Designing a minibinder against a DUF1048 protein

The surface covered by this binder was mostly helical, a patch of leucine, isoleucine, methionine and aromatic side chains set among acidic and polar ones. It belonged to a DUF1048 domain-containing protein from Bacillota.

Our target: MKNLFEKLIGSKKRYNDYKAEKEQLPQSCKDALHALEQYMWNFAKGENFMEVLENMLQLFKESSIEQLPLQDIMGNDPVEFANAIMAQYPEELWFIKSQEKLRLEIERLNNN

Our 69-residue starting binder: DIERLIPMLNIMFDAQQKSLGMLSSEVKDDFSSRLFDVVDGKGPDDLTPREVFRAGRKIIREIKEELEQ

Predicted starting complex, target first:
């Protein structure tokens, strides 16, 4: 039985290939990608999640070849960096759905 | 591949400029335009992902220097 994670990833092979490539990165890049994945998973709402992961991997691969520090990749605020990535996928509107859920819950509480 | 890298370079640029308090739509458009000129000038089949990445980094540095003048 497929879980929510597998539905969003689409293919176990595609995800395993991504993980294998990620393991070739320096530890700091792997740790950064792990933290970004954990943050972004909270908002994942569609089939684009593997494309997001693969795009981030490509950037970190190139950055590590140039030996860039993490701040030169993500800037001063990794949350803003992650949110900018998610905004590239407007049909998913990851944080907009989370924002609307919050608005509805507070509205529900106020009407009680 | 370079097609996946170009949008990520735009995001990397945005993160850098936002950290410096210099982000604007004009600055973002300028970065994208310069990167497009590099890719178009050589043709996409003639560039490697590493060459595109290095071009993007060079453009980031150039725009930062111009803004600081």
């Amino acid at each position: 039985m497929k879980n929510l994670f597998e539905k969003l990833i689409g293919s176990k092979k595609r995800y395993n290939d991504y993980k294998a490539e990620k393991e070739q990165l320096p530890q700091s890049c792997k740790d950064a990608l792990h933290a970004l994945e954990q943050y972004m998973w909270n908002f994942a709402k569609g089939e684009n999640f593997m494309e997001v992961l693969e795009n981030m991997l490509q950037l970190f691969k190139e950055s590590s070849i140039e030996q860039l520090p993490l701040q030169d990749i993500m800037g001063n605020d990794p949350v803003e960096f992650a949110n900018a990535i998610m905004a590239q996928y407007p049909e998913e509107l990851w944080f907009i759905k989370s924002q609307e859920k919050l608005r509805l819950e507070i509205e529900r509480l106020n009407n009680n | 591949d370079i097609e996946r890298l170009i949008p990520m370079l735009n995001i990397m640029f945005d993160a850098q400029q936002k950290s410096l308090g210099m982000l604007s739509s004009e600055v973002k458009d300028d970065f994208s335009s310069r990167l497009f000129d590099v890719v178009d000038g050589k043709g996409p089949d003639d560039l490697t992902p590493r060459e595109v990445f290095r071009a993007g980094r060079k453009i980031i540095r150039e725009i930062k220097e111009e803004l600081e003048q």

Every complex here was predicted, and every effect on binding computed rather than measured. Each candidate was made from the template, meaning the best design so far.

1. R4->V with M8->A: predicted binding deteriorated versus the template. Binder M8 had rested against target N55, L59 and I85, while R4 had only grazed the surface. The candidate could not be placed reliably. Alanine may have left a hydrophobic gap, though the mutations were not separated.

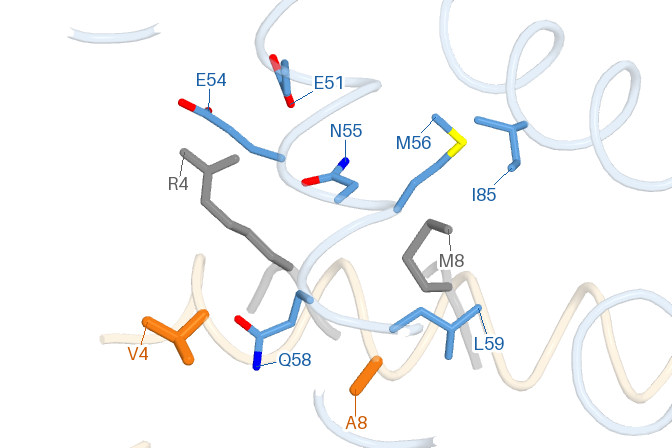
M8->A and R4->V, overlaid on the template's pose near target N55, L59 and I85, with old side chains gray, new ones orange and target residues blue. These views use one predicted model apiece and draw its polar contacts as dashes; the text counts only contacts that most of the models share.

2. Seemingly, the R4->K candidate's predicted affinity was about the same as the template's. Arginine had just brushed target E51 and N55, and lysine preserved its charge, although its placement was uncertain. The template stayed.

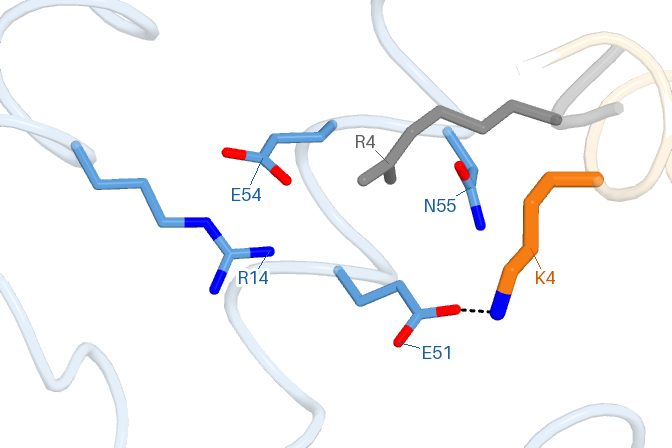
R4->K beside target E51 and N55.

3. Next came L5->D with R50->K, which diminished predicted binding. Binder L5 had skimmed target Q58, and binder R50 had leaned on target I65. No dependable pose emerged, but an added carboxylate plausibly suited this acidic surface poorly.

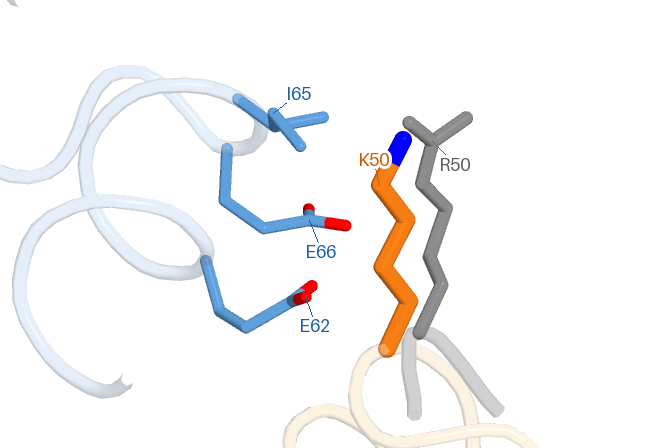
R50->K, overlaid on the template's pose near target E62, I65 and E66.

4. Versus the template, the candidate with S19->Q, P49->N and F53->K was predicted to be the weaker binder. Binder F53 had lain against target L59, E62, S63 and E66, whereas the other two were peripheral. That made the lost ring my main suspect, though the new arrangement was unresolved.

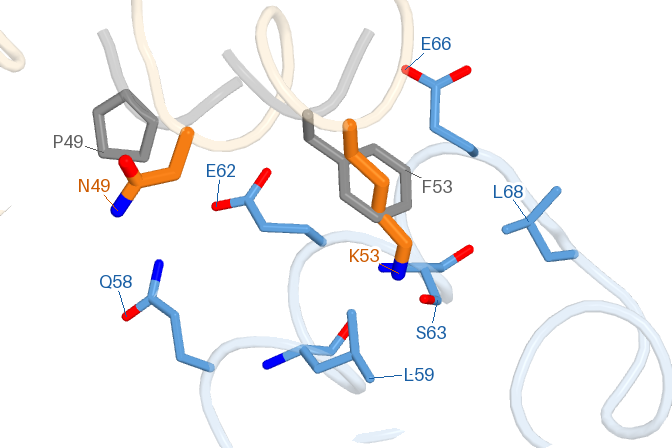
F53->K and P49->N, overlaid on the template's pose near target Q58, L59, E62 and E66.

5. R4->E with A15->S: modelled binding fell below the template's. Binder R4 had been near target E51, and binder A15 against target M74. Charge repulsion or a lost nonpolar contact could have been responsible, but there was no trustworthy pose to check.

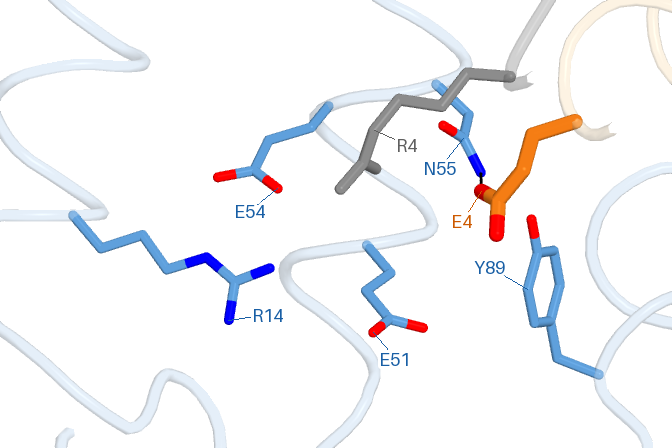
R4->E near target E51, E54 and N55.

6. With R50->K alone, computed affinity appeared lower than the template's. Lysine kept the charge, so arginine's reach or flat guanidinium group probably mattered near target I65, although lysine's position remained unclear. This mutation may also have contributed to the loss in candidate 3.

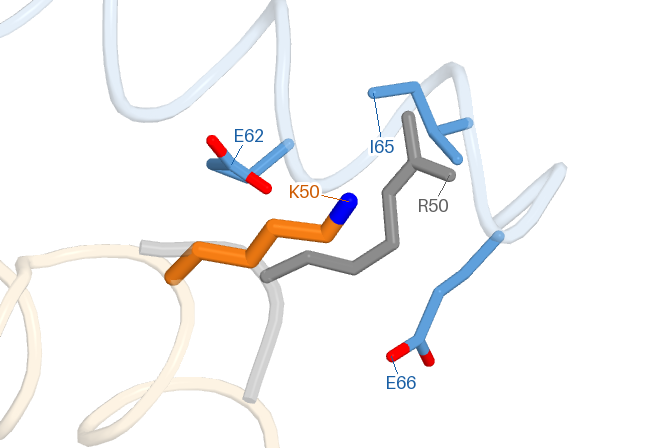
R50->K beside target E62, I65 and E66.

7. Here L5->F was examined, and it enhanced predicted binding. Where leucine had scarcely reached target Q58, phenylalanine settled against N55, Q58 and L59. The larger ring presumably buried more surface. This candidate became the template.

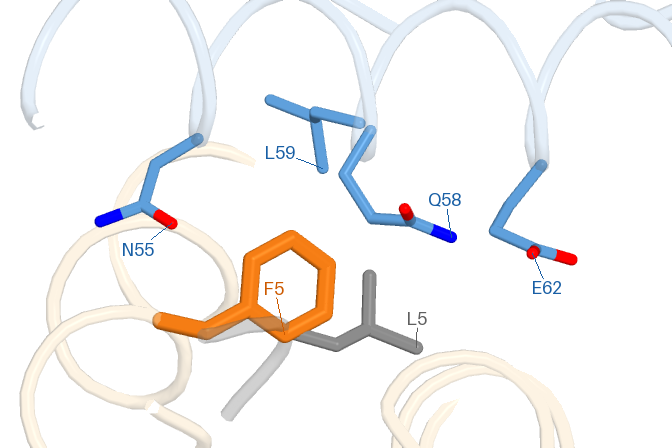
L5->F beside target N55, Q58 and L59.

8. Against that template, the Q16->D, F53->D candidate was predicted to be a far weaker binder. Binder Q16 had hydrogen-bonded to the backbone of target D72, and the binder's F53 ring had lain beside target E62 and E66. Both aspartates likely faced repulsion, though no clear docking emerged.

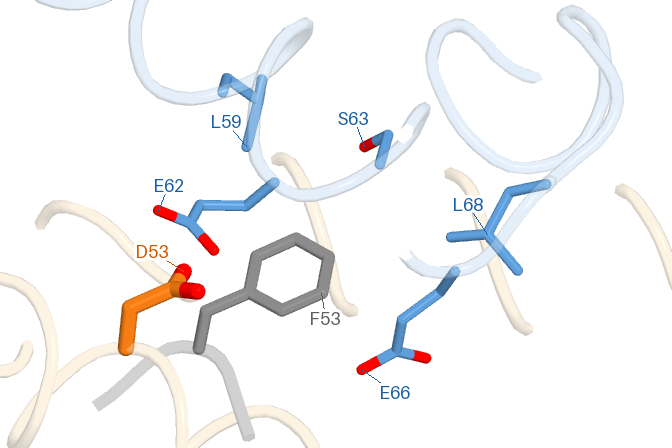
F53->D, overlaid on the template's pose near target L59, E62 and E66.

9. R4->M, S19->T and R50->E: predicted binding deteriorated. In this template, binder R50 formed a salt bridge with target E62, and glutamate put like charges together instead. That may have outweighed methionine's added contacts with target V52 and N55. Binder position 19 remained marginal.

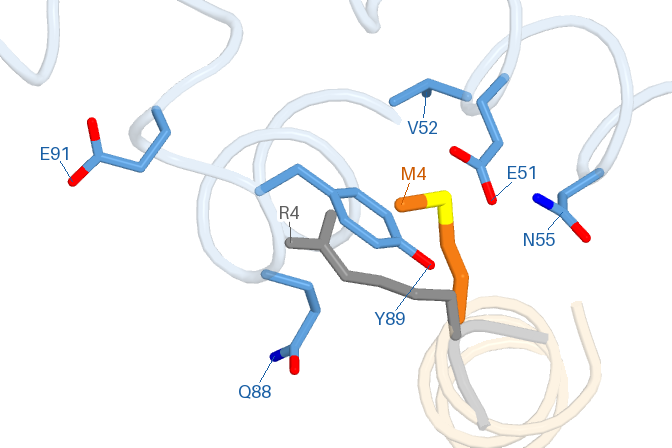
R4->M among target E51, V52, N55 and Y89.

10. The F5->Q, F53->W candidate's modelled affinity came out far below the template's. Both binder phenylalanines had touched target L59. Glutamine may have surrendered hydrophobic contact, and tryptophan may have been too bulky, but without a credible pose neither idea could be confirmed.

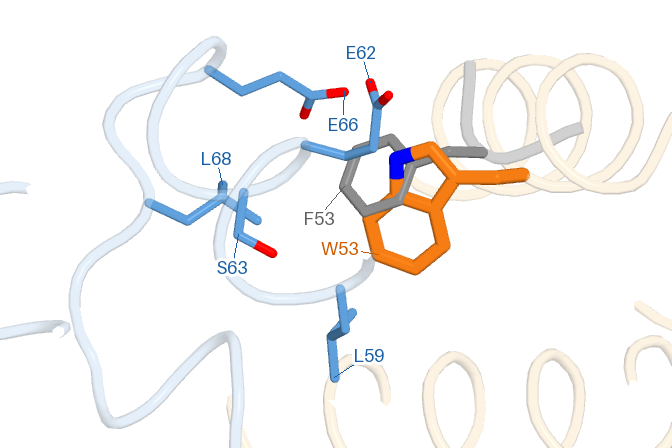
F53->W beside target L59, E62, S63 and E66.

11. Then came M12->V with F53->L, which greatly diminished predicted binding. Binder M12 had reached target L59 and I73, with binder F53 also covering L59. The geometry was uncertain, but two smaller side chains probably left this patch underfilled.

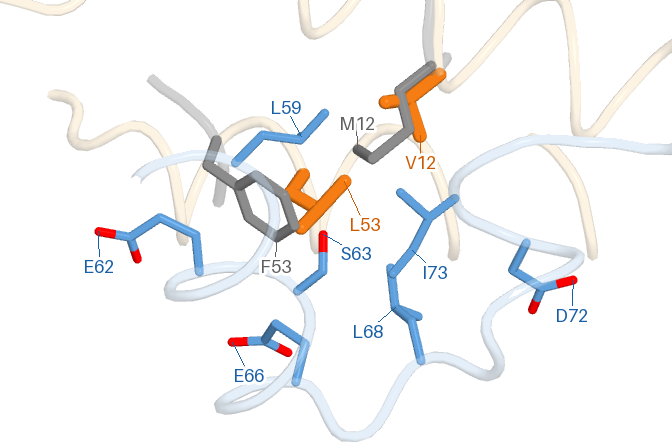
F53->L and M12->V around target L59, S63 and I73.

12. Versus the template, R50->Y was expected to give the weaker binder. Tyrosine still lay against target E62 but could not form the salt bridge. A new contact between binder S19 and target N76 apparently did not compensate.

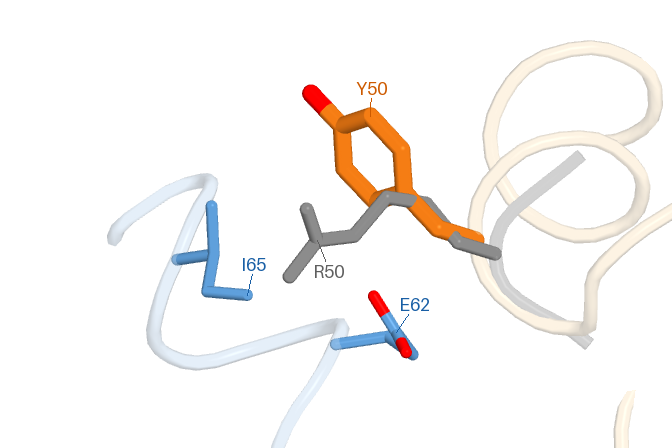
R50->Y beside target E62 and I65.

13. R4->K with I11->V: predicted binding improved over the template. Binder K4 stayed against target E51 and gained a backbone hydrogen bond with target Y89, which binder M8 now also touched. Valine kept isoleucine's target partners, F81, A84 and I85. Since R4->K had been neutral earlier, I suspect the smaller valine fitted better, though that test used another template. Both mutations were carried forward.

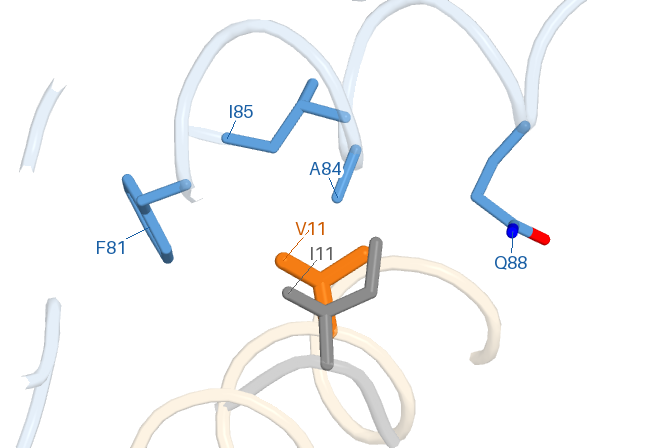
I11->V against target F81, A84 and I85.

14. For K4->Y with V11->I, computed affinity was far lower than the template's. Tyrosine touched target E51 and Y89 but gave up the backbone hydrogen bond and the positive charge. Isoleucine met the same target residues as valine, so the contacts did not readily explain so large a drop.

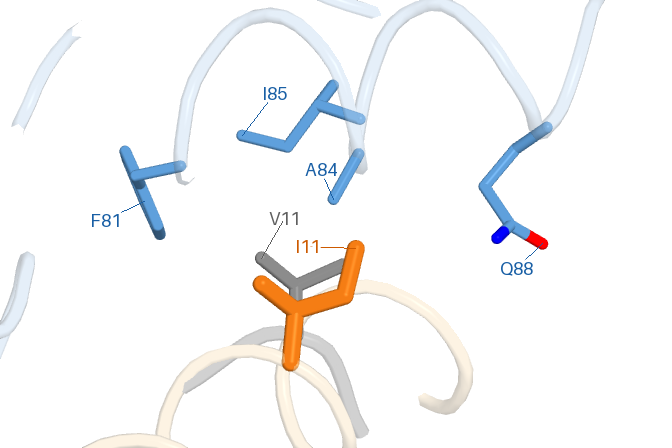
V11->I against target F81, A84 and I85.

15. Here M8->L, M12->Q and I60->Q were examined together, and predicted binding was enhanced. Binder Q12 retained contact with target L59 and I73 while hydrogen-bonding to target S63 and the I73 backbone. Binder L8 gave up target V52, M56 and L59 but gained Q88, and binder position 60 made no lasting contact. The hydrogen bonds offered a plausible explanation, though no mutation was isolated. All three entered the template.

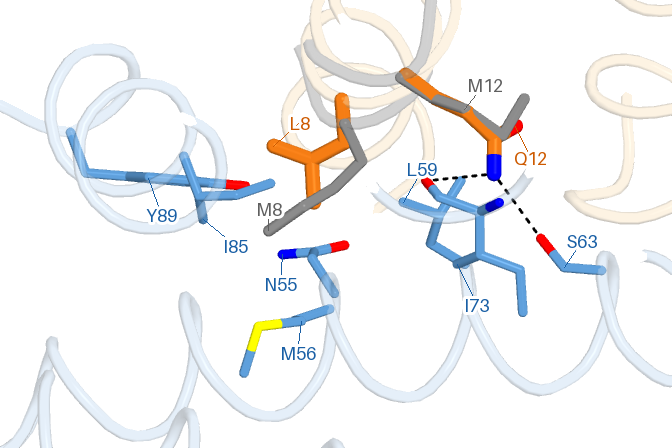
M8->L and M12->Q among target L59, S63, I73 and I85.

16. Versus the template, the V11->I, R57->V candidate was predicted to bind far more weakly. Binder R57 had paired with target E66 and rested on L68, whereas valine hardly reached E66. The binder's K4 hydrogen bond and L8 contact with target Y89 also vanished. The lost salt bridge and extra bulk at binder position 11 could both have contributed.

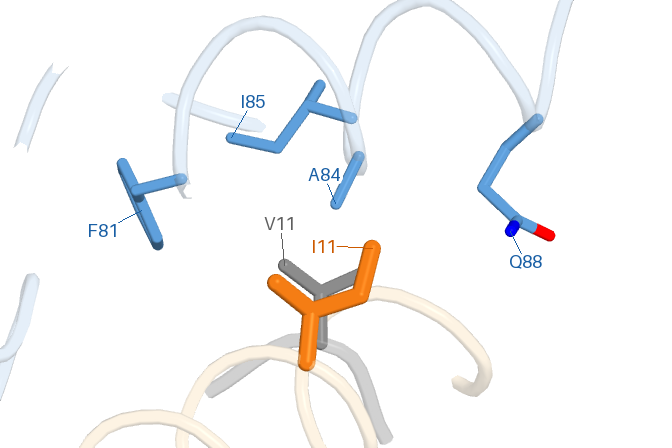
V11->I beside target F81, A84, I85 and Q88.

17. K4->Y with F53->Y: modelled binding deteriorated sharply. Binder Y4 gained a hydrogen bond to target E92, and binder Y53 to target S63 and E66, yet binder Q12 lost its bond to the target's I73 backbone. New hydrogen bonds need not repay the cost of removing polar groups from water, and the lost lysine charge may also have mattered.

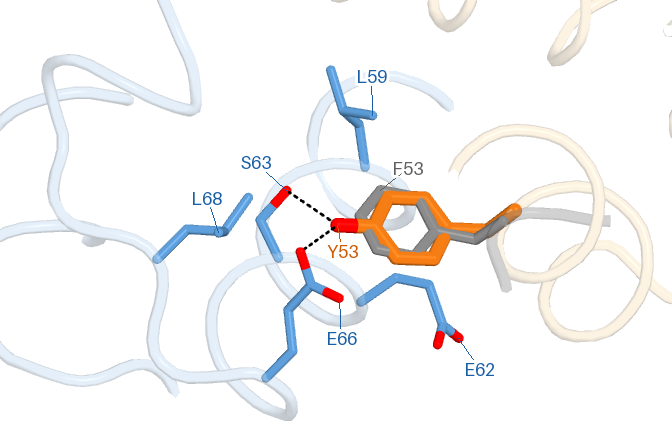
F53->Y beside target L59, S63 and E66.

18. Seemingly, the Q16->T, L20->K candidate's predicted affinity was higher than the template's. Threonine remained against target D72, while lysine formed a salt bridge to it from a previously unengaged position. Binder S19 also gained a hydrogen bond to target Q71. The added charge pairing plausibly helped, though the mutations came together. Both were kept.

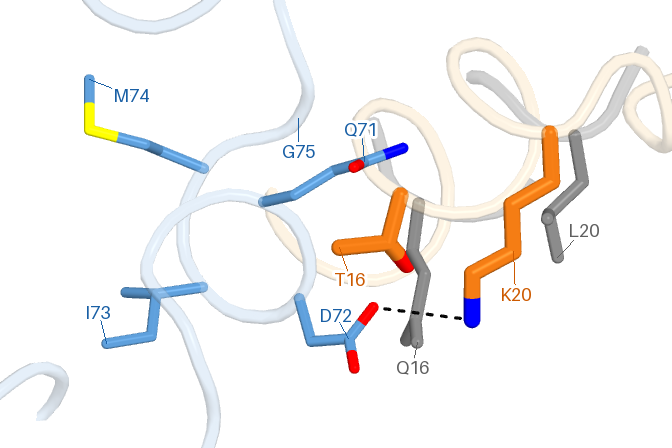
Q16->T and L20->K near target Q71 and D72.

That candidate was the overall best, predicted to bind far better than the start, with a confidently modelled interface. It carried R4->K, L5->F, M8->L, I11->V, M12->Q, Q16->T, L20->K and I60->Q.

Its sequence: DIEKFIPLLNVQFDATQKSKGMLSSEVKDDFSSRLFDVVDGKGPDDLTPREVFRAGRKIQREIKEELEQ

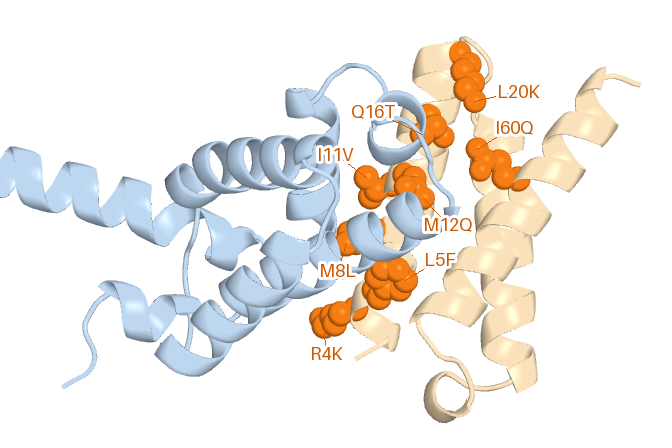
The whole final complex, with the target pale blue, the binder pale orange and side chains differing from the start as orange spheres.

So what did this target want? The predictions favored a closely fitted hydrophobic center, supplied by the binder's first and third helices. Binder F5 and F53 covered target L59, binder L8 and V11 covered the area around target I85, and binder Q12 combined packing with hydrogen bonds to target S63 and I73.

Around that center, they favored positive side chains facing the target's acids: binder K4, K18, K20, R50 and R57 against target E51, E80, D72, E62 and E66, respectively. At binder position 50, arginine was preferred to both lysine and tyrosine.

They disfavored candidates that added acids to the binding face, replaced binder F53, shortened R57, put tyrosine at position 4 or restored isoleucine at position 11. Those warnings all came from combined mutations, so each was less certain than the individually tested preferences for F5 and R50.